# A nanobody against a LexA-like protein of Mycobacterium virus Wildcat

A glutamate on a helix, flanked by hydrophobic side chains and a lysine, marked the middle of the site on the LexA repressor DNA-binding domain-containing protein of Mycobacterium virus Wildcat. The binder was a 118-residue nanobody, numbered here sequentially along its chain. No binding was measured; every structure and outcome was computed.

Target sequence: MSAKSSVDMLSEARHTDILVFIEKYWASNGFAPSVRDITKGVGLNSPATTKHHLDKLKALGRITFTPGIARSVRVTL

Starting nanobody: QVQLVESGGGLVQPGGSLRLSCVDSRSIFILSIKNWYRQAPGKERELVAALYVVGVAEYADSVKGRFTISRDNAKNTVYLQMRDLKPEDTAVYYCNLQPLGTTRTTPWGQGTQVTVSS

Predicted complex (target, then binder):
């Protein structure tokens, strides 16, 4: 039914916001955003929440990054 | 060798529709933001629509609800479907690509003229 779908839709919307932010940040700056940049840019409450989303996006094949290296995130296909 | 080529412009009456096309044979197409700009006489070039690699589109307020950007990656083509055209939409329309990881866009092409006139 719709309850799980509503939570899934919010997660998908958040993931889309993060992906667009990464693309826009690269377009404006020529380098990747930090976790803190993403947190602020998409209106998340903490870098830990952002990191959770980035880990999930990487597992889904939507981004890459090098653990422990700041500003290494990129959108992939 | 082949550069970005805009087409599909023309003379149309107010309320009419046109579909612009932009073809770029370069390998950077798929991993690039696709943009449409326009420039009316005596005005600065303005962004009309952007299509991000992730498939999200953004539009200038003046065209929201009337224009739709889309792409066909197999044909290296980005489209701008324009509906409910107004005299204010009269301009030369340009597309370009911005590859991920850079602030540079592809060089401007010749553009395609759209004229909305009764």
């Amino acid at each position: 039914m719709s309850a799980k779908s509503s939570v899934d839709m919010l997660s998908e919307a958040r993931h889309t916001d993060i992906l667009v932010f990464i693309e826009k940040y690269w377009a404006s700056n020529g380098f990747a955003p930090s976790v803190r940049d993403i947190t602020k840019g998409v209106g998340l409450n903490s870098p830990a929440t952002t990191k959770h989303h980035l880990d999930k996006l990487k597992a889904l094949g939507r981004i890459t990054f090098t653990p422990g290296i700041a500003r290494s995130v990129r959108v992939t296909l | 060798q082949v550069q970005l080529v805009e087409s599909g412009g023309g003379l149309v009456q107010p309320g009419g529709s046109l579909r612009l096309s932009c073809v770029d044979s370069r390998s950077i197409f798929i991993l690039s933001i696709k943009n449409w700009y326009r420039q009316a006489p005596g005005k600065e070039r303005e962004l009309v629509a952007a299509l991000y690699v992730v498939g999200v589109a953004e539009y200038a307020d003046s065209v929201k609800g009337r224009f739709t950007i889309s792409r066909d990656n197999a044909k290296n083509t980005v489209y701008l479907q324009m509906r409910d055209l107004k005299p204010e939409d009269t301009a030369v329309y340009y597309c370009n690509l911005q590859p991920l990881g850079t602030t540079r866009t592809t060089p401007w092409g010749q553009g395609t003229q759209v004229t909305v006139s009764s």

At the start, the binder's CDR2 lay against target L19, V20, E23 and K24, with the backbone of binder V53 and V54 hydrogen-bonded to E23 and binder E58 forming a salt bridge with K24. CDR1 touched target L77, while CDR3 reached E23, A27 and N29. Each step made one or two swaps in the parent, the best design up to that point.

## CDR3 and CDR1 around target W26 and A27

In step 1, L100S/T103I did essentially nothing to predicted binding, and the parent stayed. Binder position 100 traded packing on target E23 for a backbone hydrogen bond to R74. Position 103, which had rested on target N29, now only grazed the stretch from W26 to G30. Gains and losses may have cancelled.

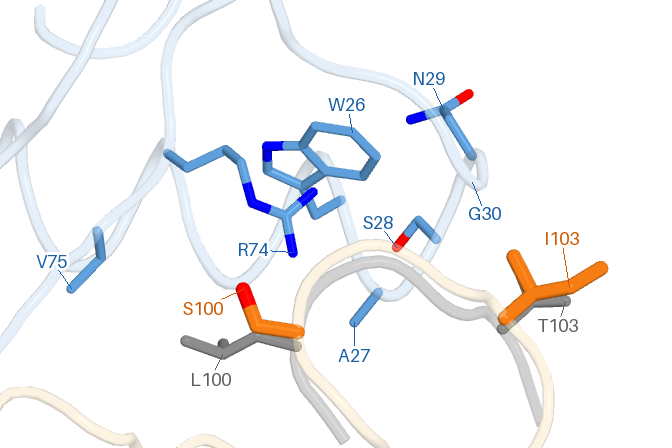
L100S/T103I near target W26 to G30, R74 and V75, with old side chains in gray, new ones in orange and target residues in blue. These views use one predicted model apiece and draw its polar contacts as dashes; some don't hold up in repeat predictions, and the text doesn't count them.

The G101A variant of step 2 was predicted to keep the parent's affinity and was not adopted. The glycine had brushed target W26 and G30, and alanine settled against W26. A methyl group apparently added too little to matter.

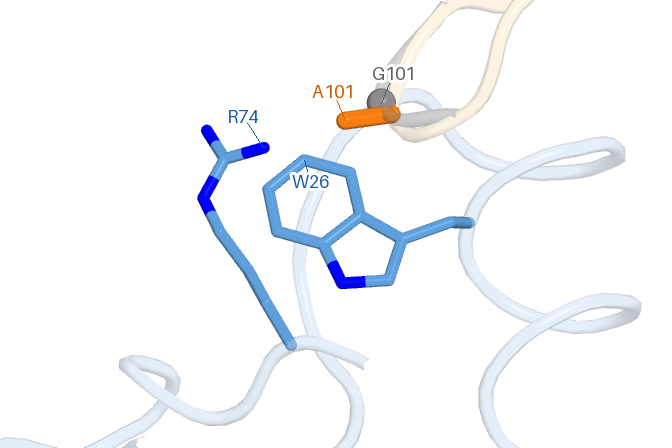
G101A beside target W26 and R74.

In step 3, the binder bearing I33T/T102S engaged the target less tightly than the parent in the prediction. I33 in CDR1 had lightly touched target E23 and A27, and T102 in CDR3 had skimmed W26 and A27. The variant could not be placed with confidence, so the cost could not be assigned to either swap.

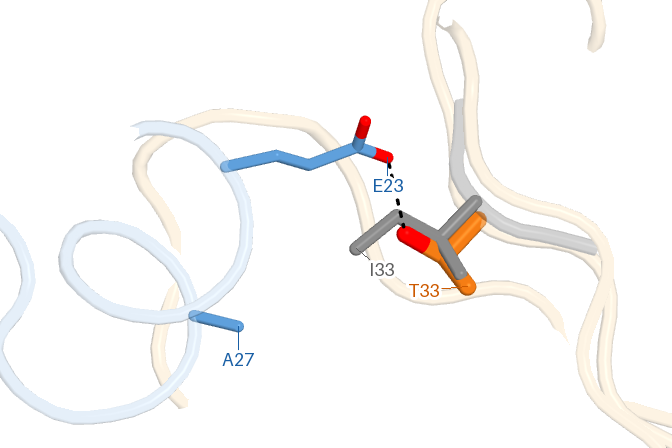
I33T beside target E23 and A27.

The G101N variant of step 4 was predicted to bind more avidly and became the parent. Asparagine packed against target W26 and R74 and hydrogen-bonded to W26 and the backbone of V75, although binder I30 lost its contact with L77. Since alanine had reached W26 without benefit, the longer reach and polar amide probably made the difference.

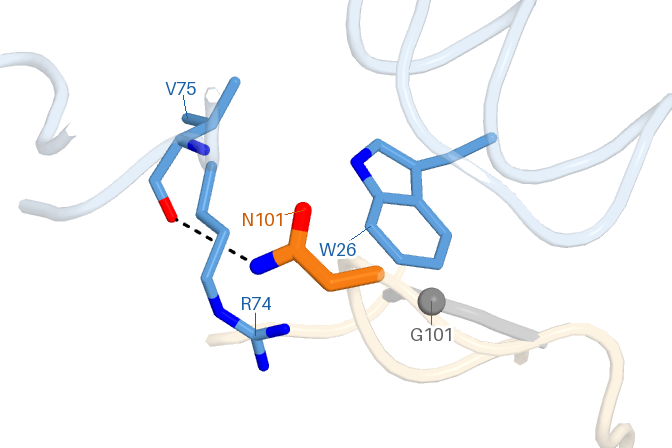
G101N among target W26, R74 and V75.

## Binder positions 54 and 100

Step 5 evaluated V54S, and the result was a far looser predicted binder. This CDR2 valine had packed on target L19 while its backbone bonded to E23; with serine, no reliable pose emerged. A small polar side chain was presumably a poor partner for the leucine.

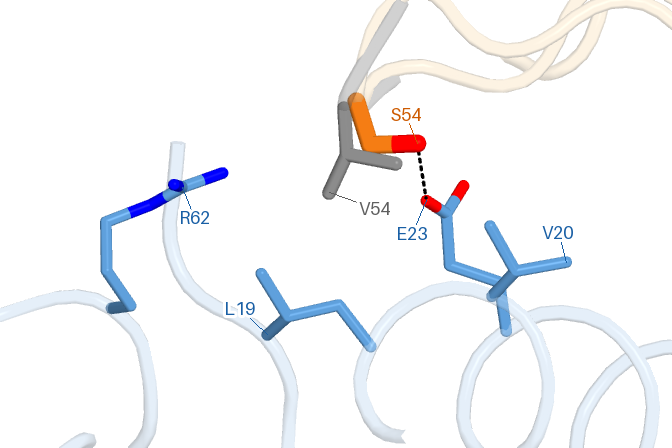
V54S near target L19, V20, E23 and R62.

The effect of V54I in step 6 was to reduce predicted binding. Isoleucine kept the valine's contacts and added packing on target E23 and V75, while binder V56 reached T16 and L100 reached W26. However, binder Q98 lost its hydrogen bond to the backbone of target A27. The extra bulk may have shifted the whole nanobody.

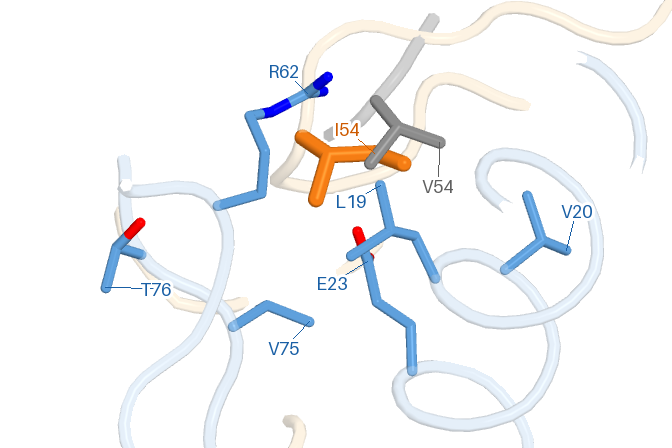
V54I among target L19, V20, E23, R62, V75 and T76.

In step 7, L100F was predicted to lose affinity. The CDR3 leucine had fitted against target E23 and V75, whereas phenylalanine lay on R74 instead. The rigid ring seemingly did not fit the space that leucine had used.

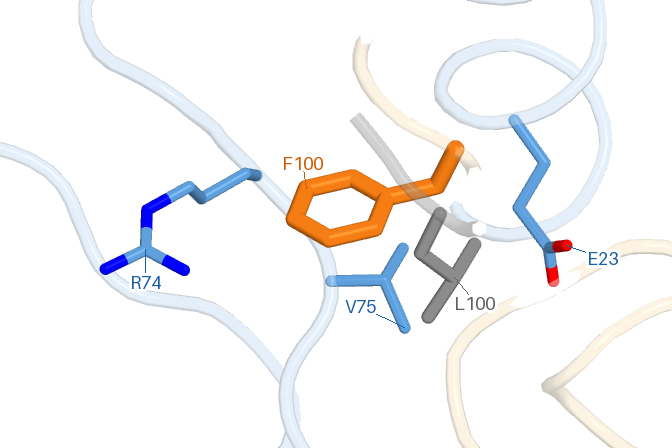
L100F beside target E23, R74 and V75.

The binder bearing V54T/L100Y, in step 8, was modelled as engaging the target far less tightly. No dependable pose remained to replace the packing of V54 on target L19 and of L100 on E23 and V75. A hydroxyl at 54 and a ring at 100 each echoed an earlier loss, but their shares were not separated. The G101N design remained the parent.

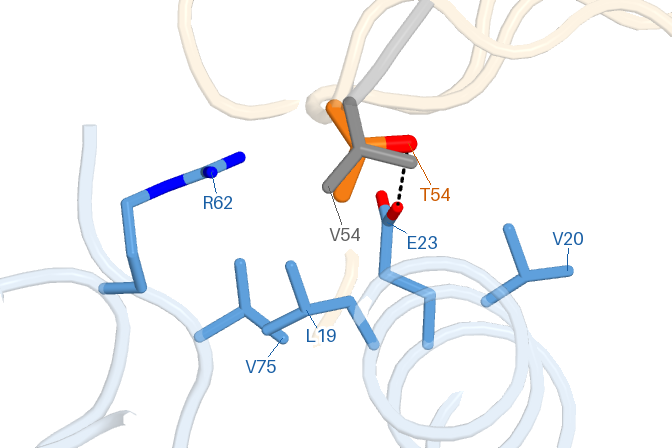
V54T near target L19, V20, E23, R62 and V75.

## Around target E23

The I33H variant of step 9 was expected to bind less avidly than the parent. Histidine replaced the isoleucine's packing on target E23 with a hydrogen bond, but the backbone of binder V54 lost its own bond to that glutamate. The new donor may have competed with CDR2.

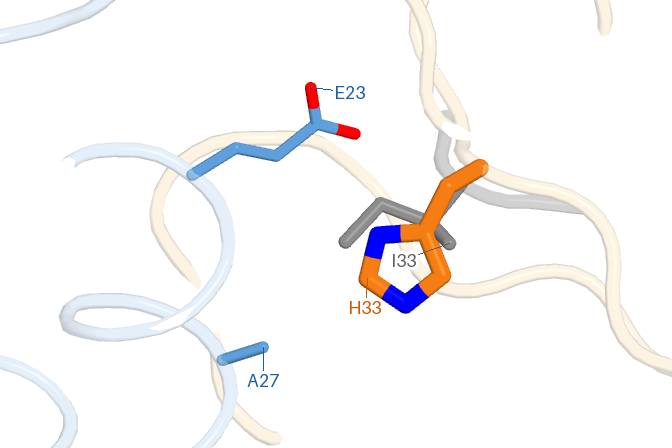
I33H beside target E23 and A27.

Step 10 tested Y52V, which gave a much looser binder in the prediction. The CDR2 tyrosine had spanned target V20, E23 and K24, and the valine variant had no trustworthy pose. Valine was probably too short to cover that face of the helix.

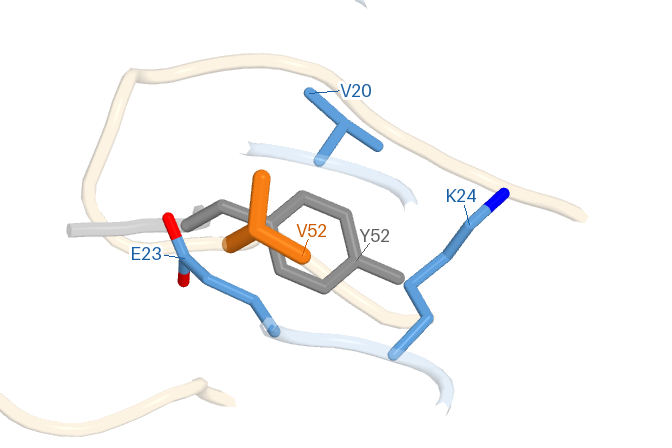
Y52V facing target V20, E23 and K24.

What V53T did in step 11 was weaken predicted binding, so the parent again stayed. Threonine retained the backbone bond to target E23 and the packing on E23 and L77, and added another hydrogen bond to E23. The contacts did not explain the loss, though stripping water from a hydroxyl can cost more than its bond returns.

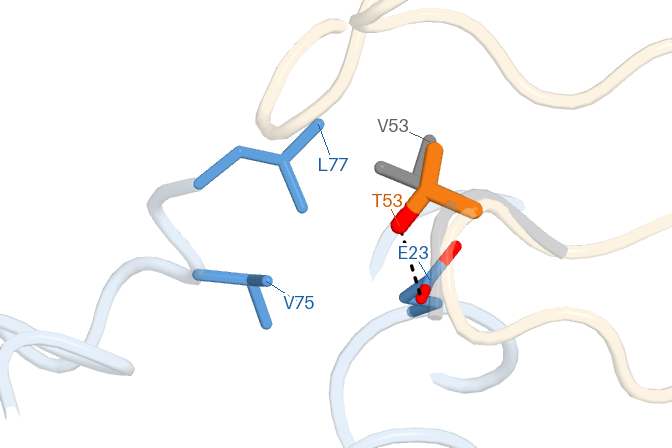
V53T beside target E23, V75 and L77.

## Target W26 and the C-terminal residues

In step 12, N101F/T102F was predicted to lose affinity. F101 still packed on target W26 and R74 but could not make the asparagine's hydrogen bonds to W26 and the V75 backbone. F102, much like the threonine before it, scarcely met W26. The missing bonds were a plausible cause, though neither swap was tested alone.

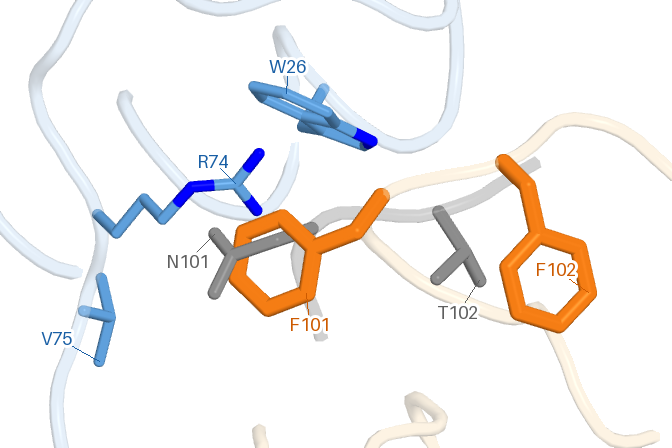
N101F/T102F near target W26, R74 and V75.

The binder bearing L31G, in step 13, was computed to engage the target more tightly and became the parent. The CDR1 leucine had only grazed target L77, and glycine made no lasting contact. The contacts left the gain unexplained; the loop may have benefited from less bulk or more freedom.

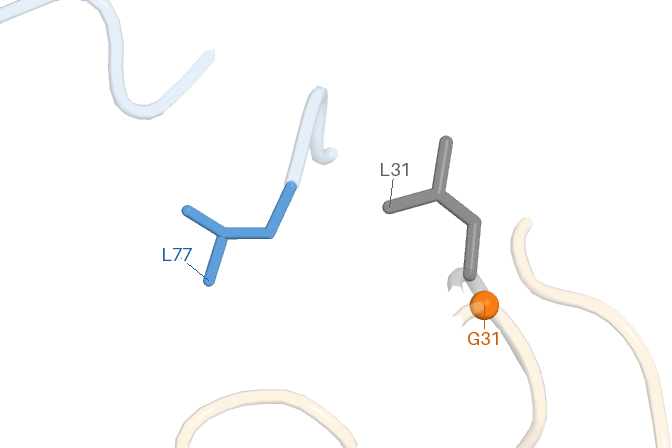
L31G near target L77.

The N101L variant of step 14 was predicted to bind far less avidly. Leucine kept the packing on target W26 but lost R74 and the hydrogen bond to the V75 backbone. Binder V54 gained packing on E23, while Q98 lost its bond to A27 and L100 left V75. As leucine is close to asparagine in size, this suggested that the polar group helped anchor CDR3.

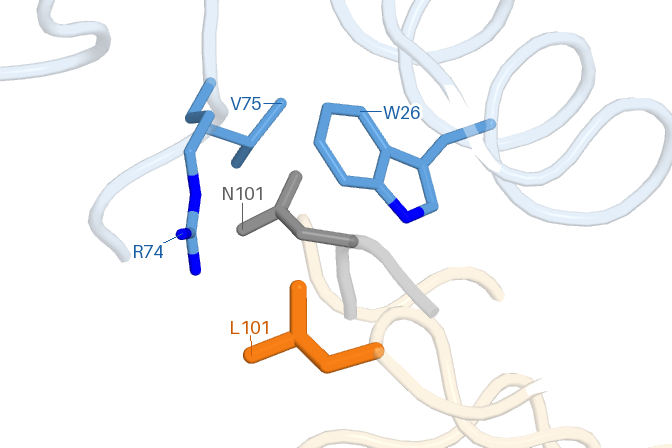
N101L among target W26, R74 and V75.

## CDR2 and CDR3 across the site

Step 15 evaluated Y52F, predicted to be about as tight a binder as the parent, which was retained. Phenylalanine covered target V20, E23 and K24 just as tyrosine had. Together with Y52V, this implied that the ring mattered and the hydroxyl was dispensable.

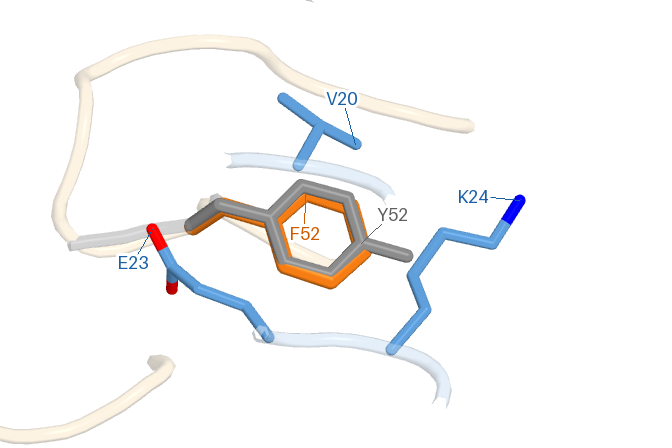
Y52F facing target V20, E23 and K24.

In step 16, V53Y/N101H greatly improved predicted binding, and both swaps were carried forward. Position 53 kept its backbone bond to target E23, while its packing moved from E23 to V75 and L77. H101 preserved the asparagine's contacts with W26, R74 and the V75 backbone, adding packing on V75 and a hydrogen bond to R74. Tyrosine offers a broad surface to hydrophobic residues and histidine combines a ring with polar nitrogens, so either or both could have contributed.

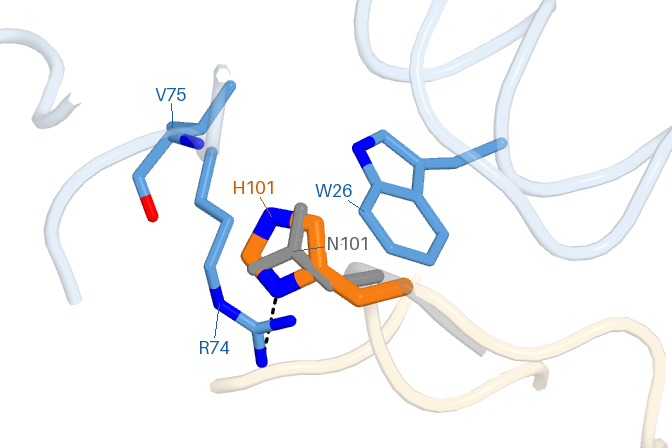
N101H among target W26, R74 and V75.

The Y52E variant of step 17 was predicted to lose much of the parent's affinity. The ring that had covered target V20, E23 and K24 was gone, and no convincing pose was found. Glutamate likely suited neither hydrophobic V20 nor acidic E23, despite the nearby lysine.

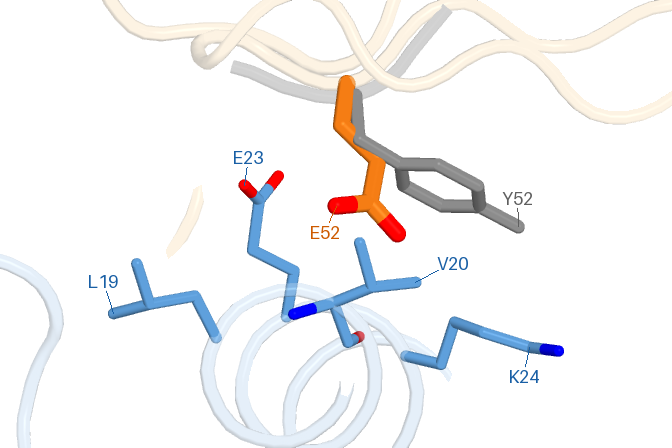
Y52E laid onto the parent's pose, near target L19, V20, E23 and K24.

In step 18, the binder bearing Q98E was modelled as engaging the target far less tightly. Glutamate still touched target A27 but lost the glutamine's hydrogen bond to its backbone, presumably because a carboxylate cannot donate to a carbonyl. Binder H101 gained contact with L77 but lost its bond to R74, and L100 came away from V75 and L77.

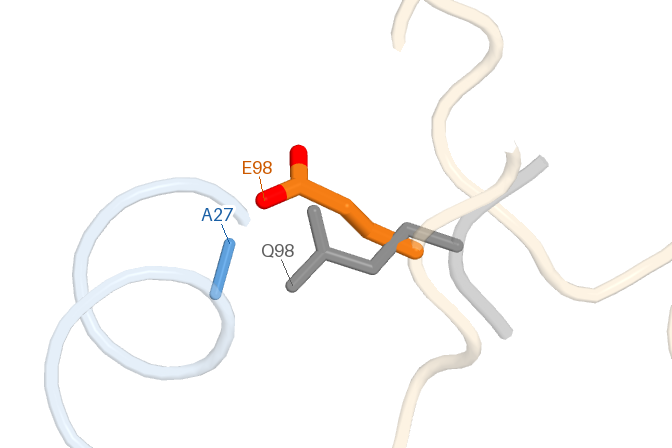
Q98E beside target A27.

## The whole interface

The best design came from step 16 and differed from the start by L31G/V53Y/G101H. It was predicted to bind far better than the starting nanobody, with a confidently modelled interface.

Final nanobody: QVQLVESGGGLVQPGGSLRLSCVDSRSIFIGSIKNWYRQAPGKERELVAALYYVGVAEYADSVKGRFTISRDNAKNTVYLQMRDLKPEDTAVYYCNLQPLHTTRTTPWGQGTQVTVSS

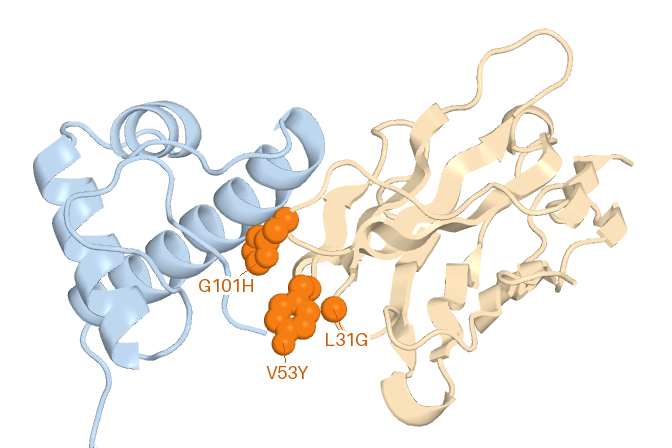
The final complex, with the target in pale blue, the binder in pale orange and side chains that differ from the start as orange spheres.

Along the target's helix, the predictions favored an aromatic ring at binder position 52 over V20, E23 and K24, and valine at 54 against L19. Target E23 was best served by backbone hydrogen bonds from 53 and 54 and by packing from I33. Binder V56 on V20, E58 on K24 and T103 on N29 completed that side, though none was varied alone.

Toward A27 and the target's C-terminus, the predictions favored glutamine at binder position 98 and leucine at 100. Position 101 called for a side chain able both to pack on W26 and R74 and to hydrogen-bond to the V75 backbone. Asparagine did this, and histidine paired with Y53 over V75 and L77 did best. Glycine was preferred to leucine at 31.

The predictions argued against acids at binder positions 52 and 98, a small side chain at 52, serine or isoleucine at 54, phenylalanine at 100 and large nonpolar side chains at 101. They also disfavored new side-chain hydrogen bonds to target E23 from 33 or 53.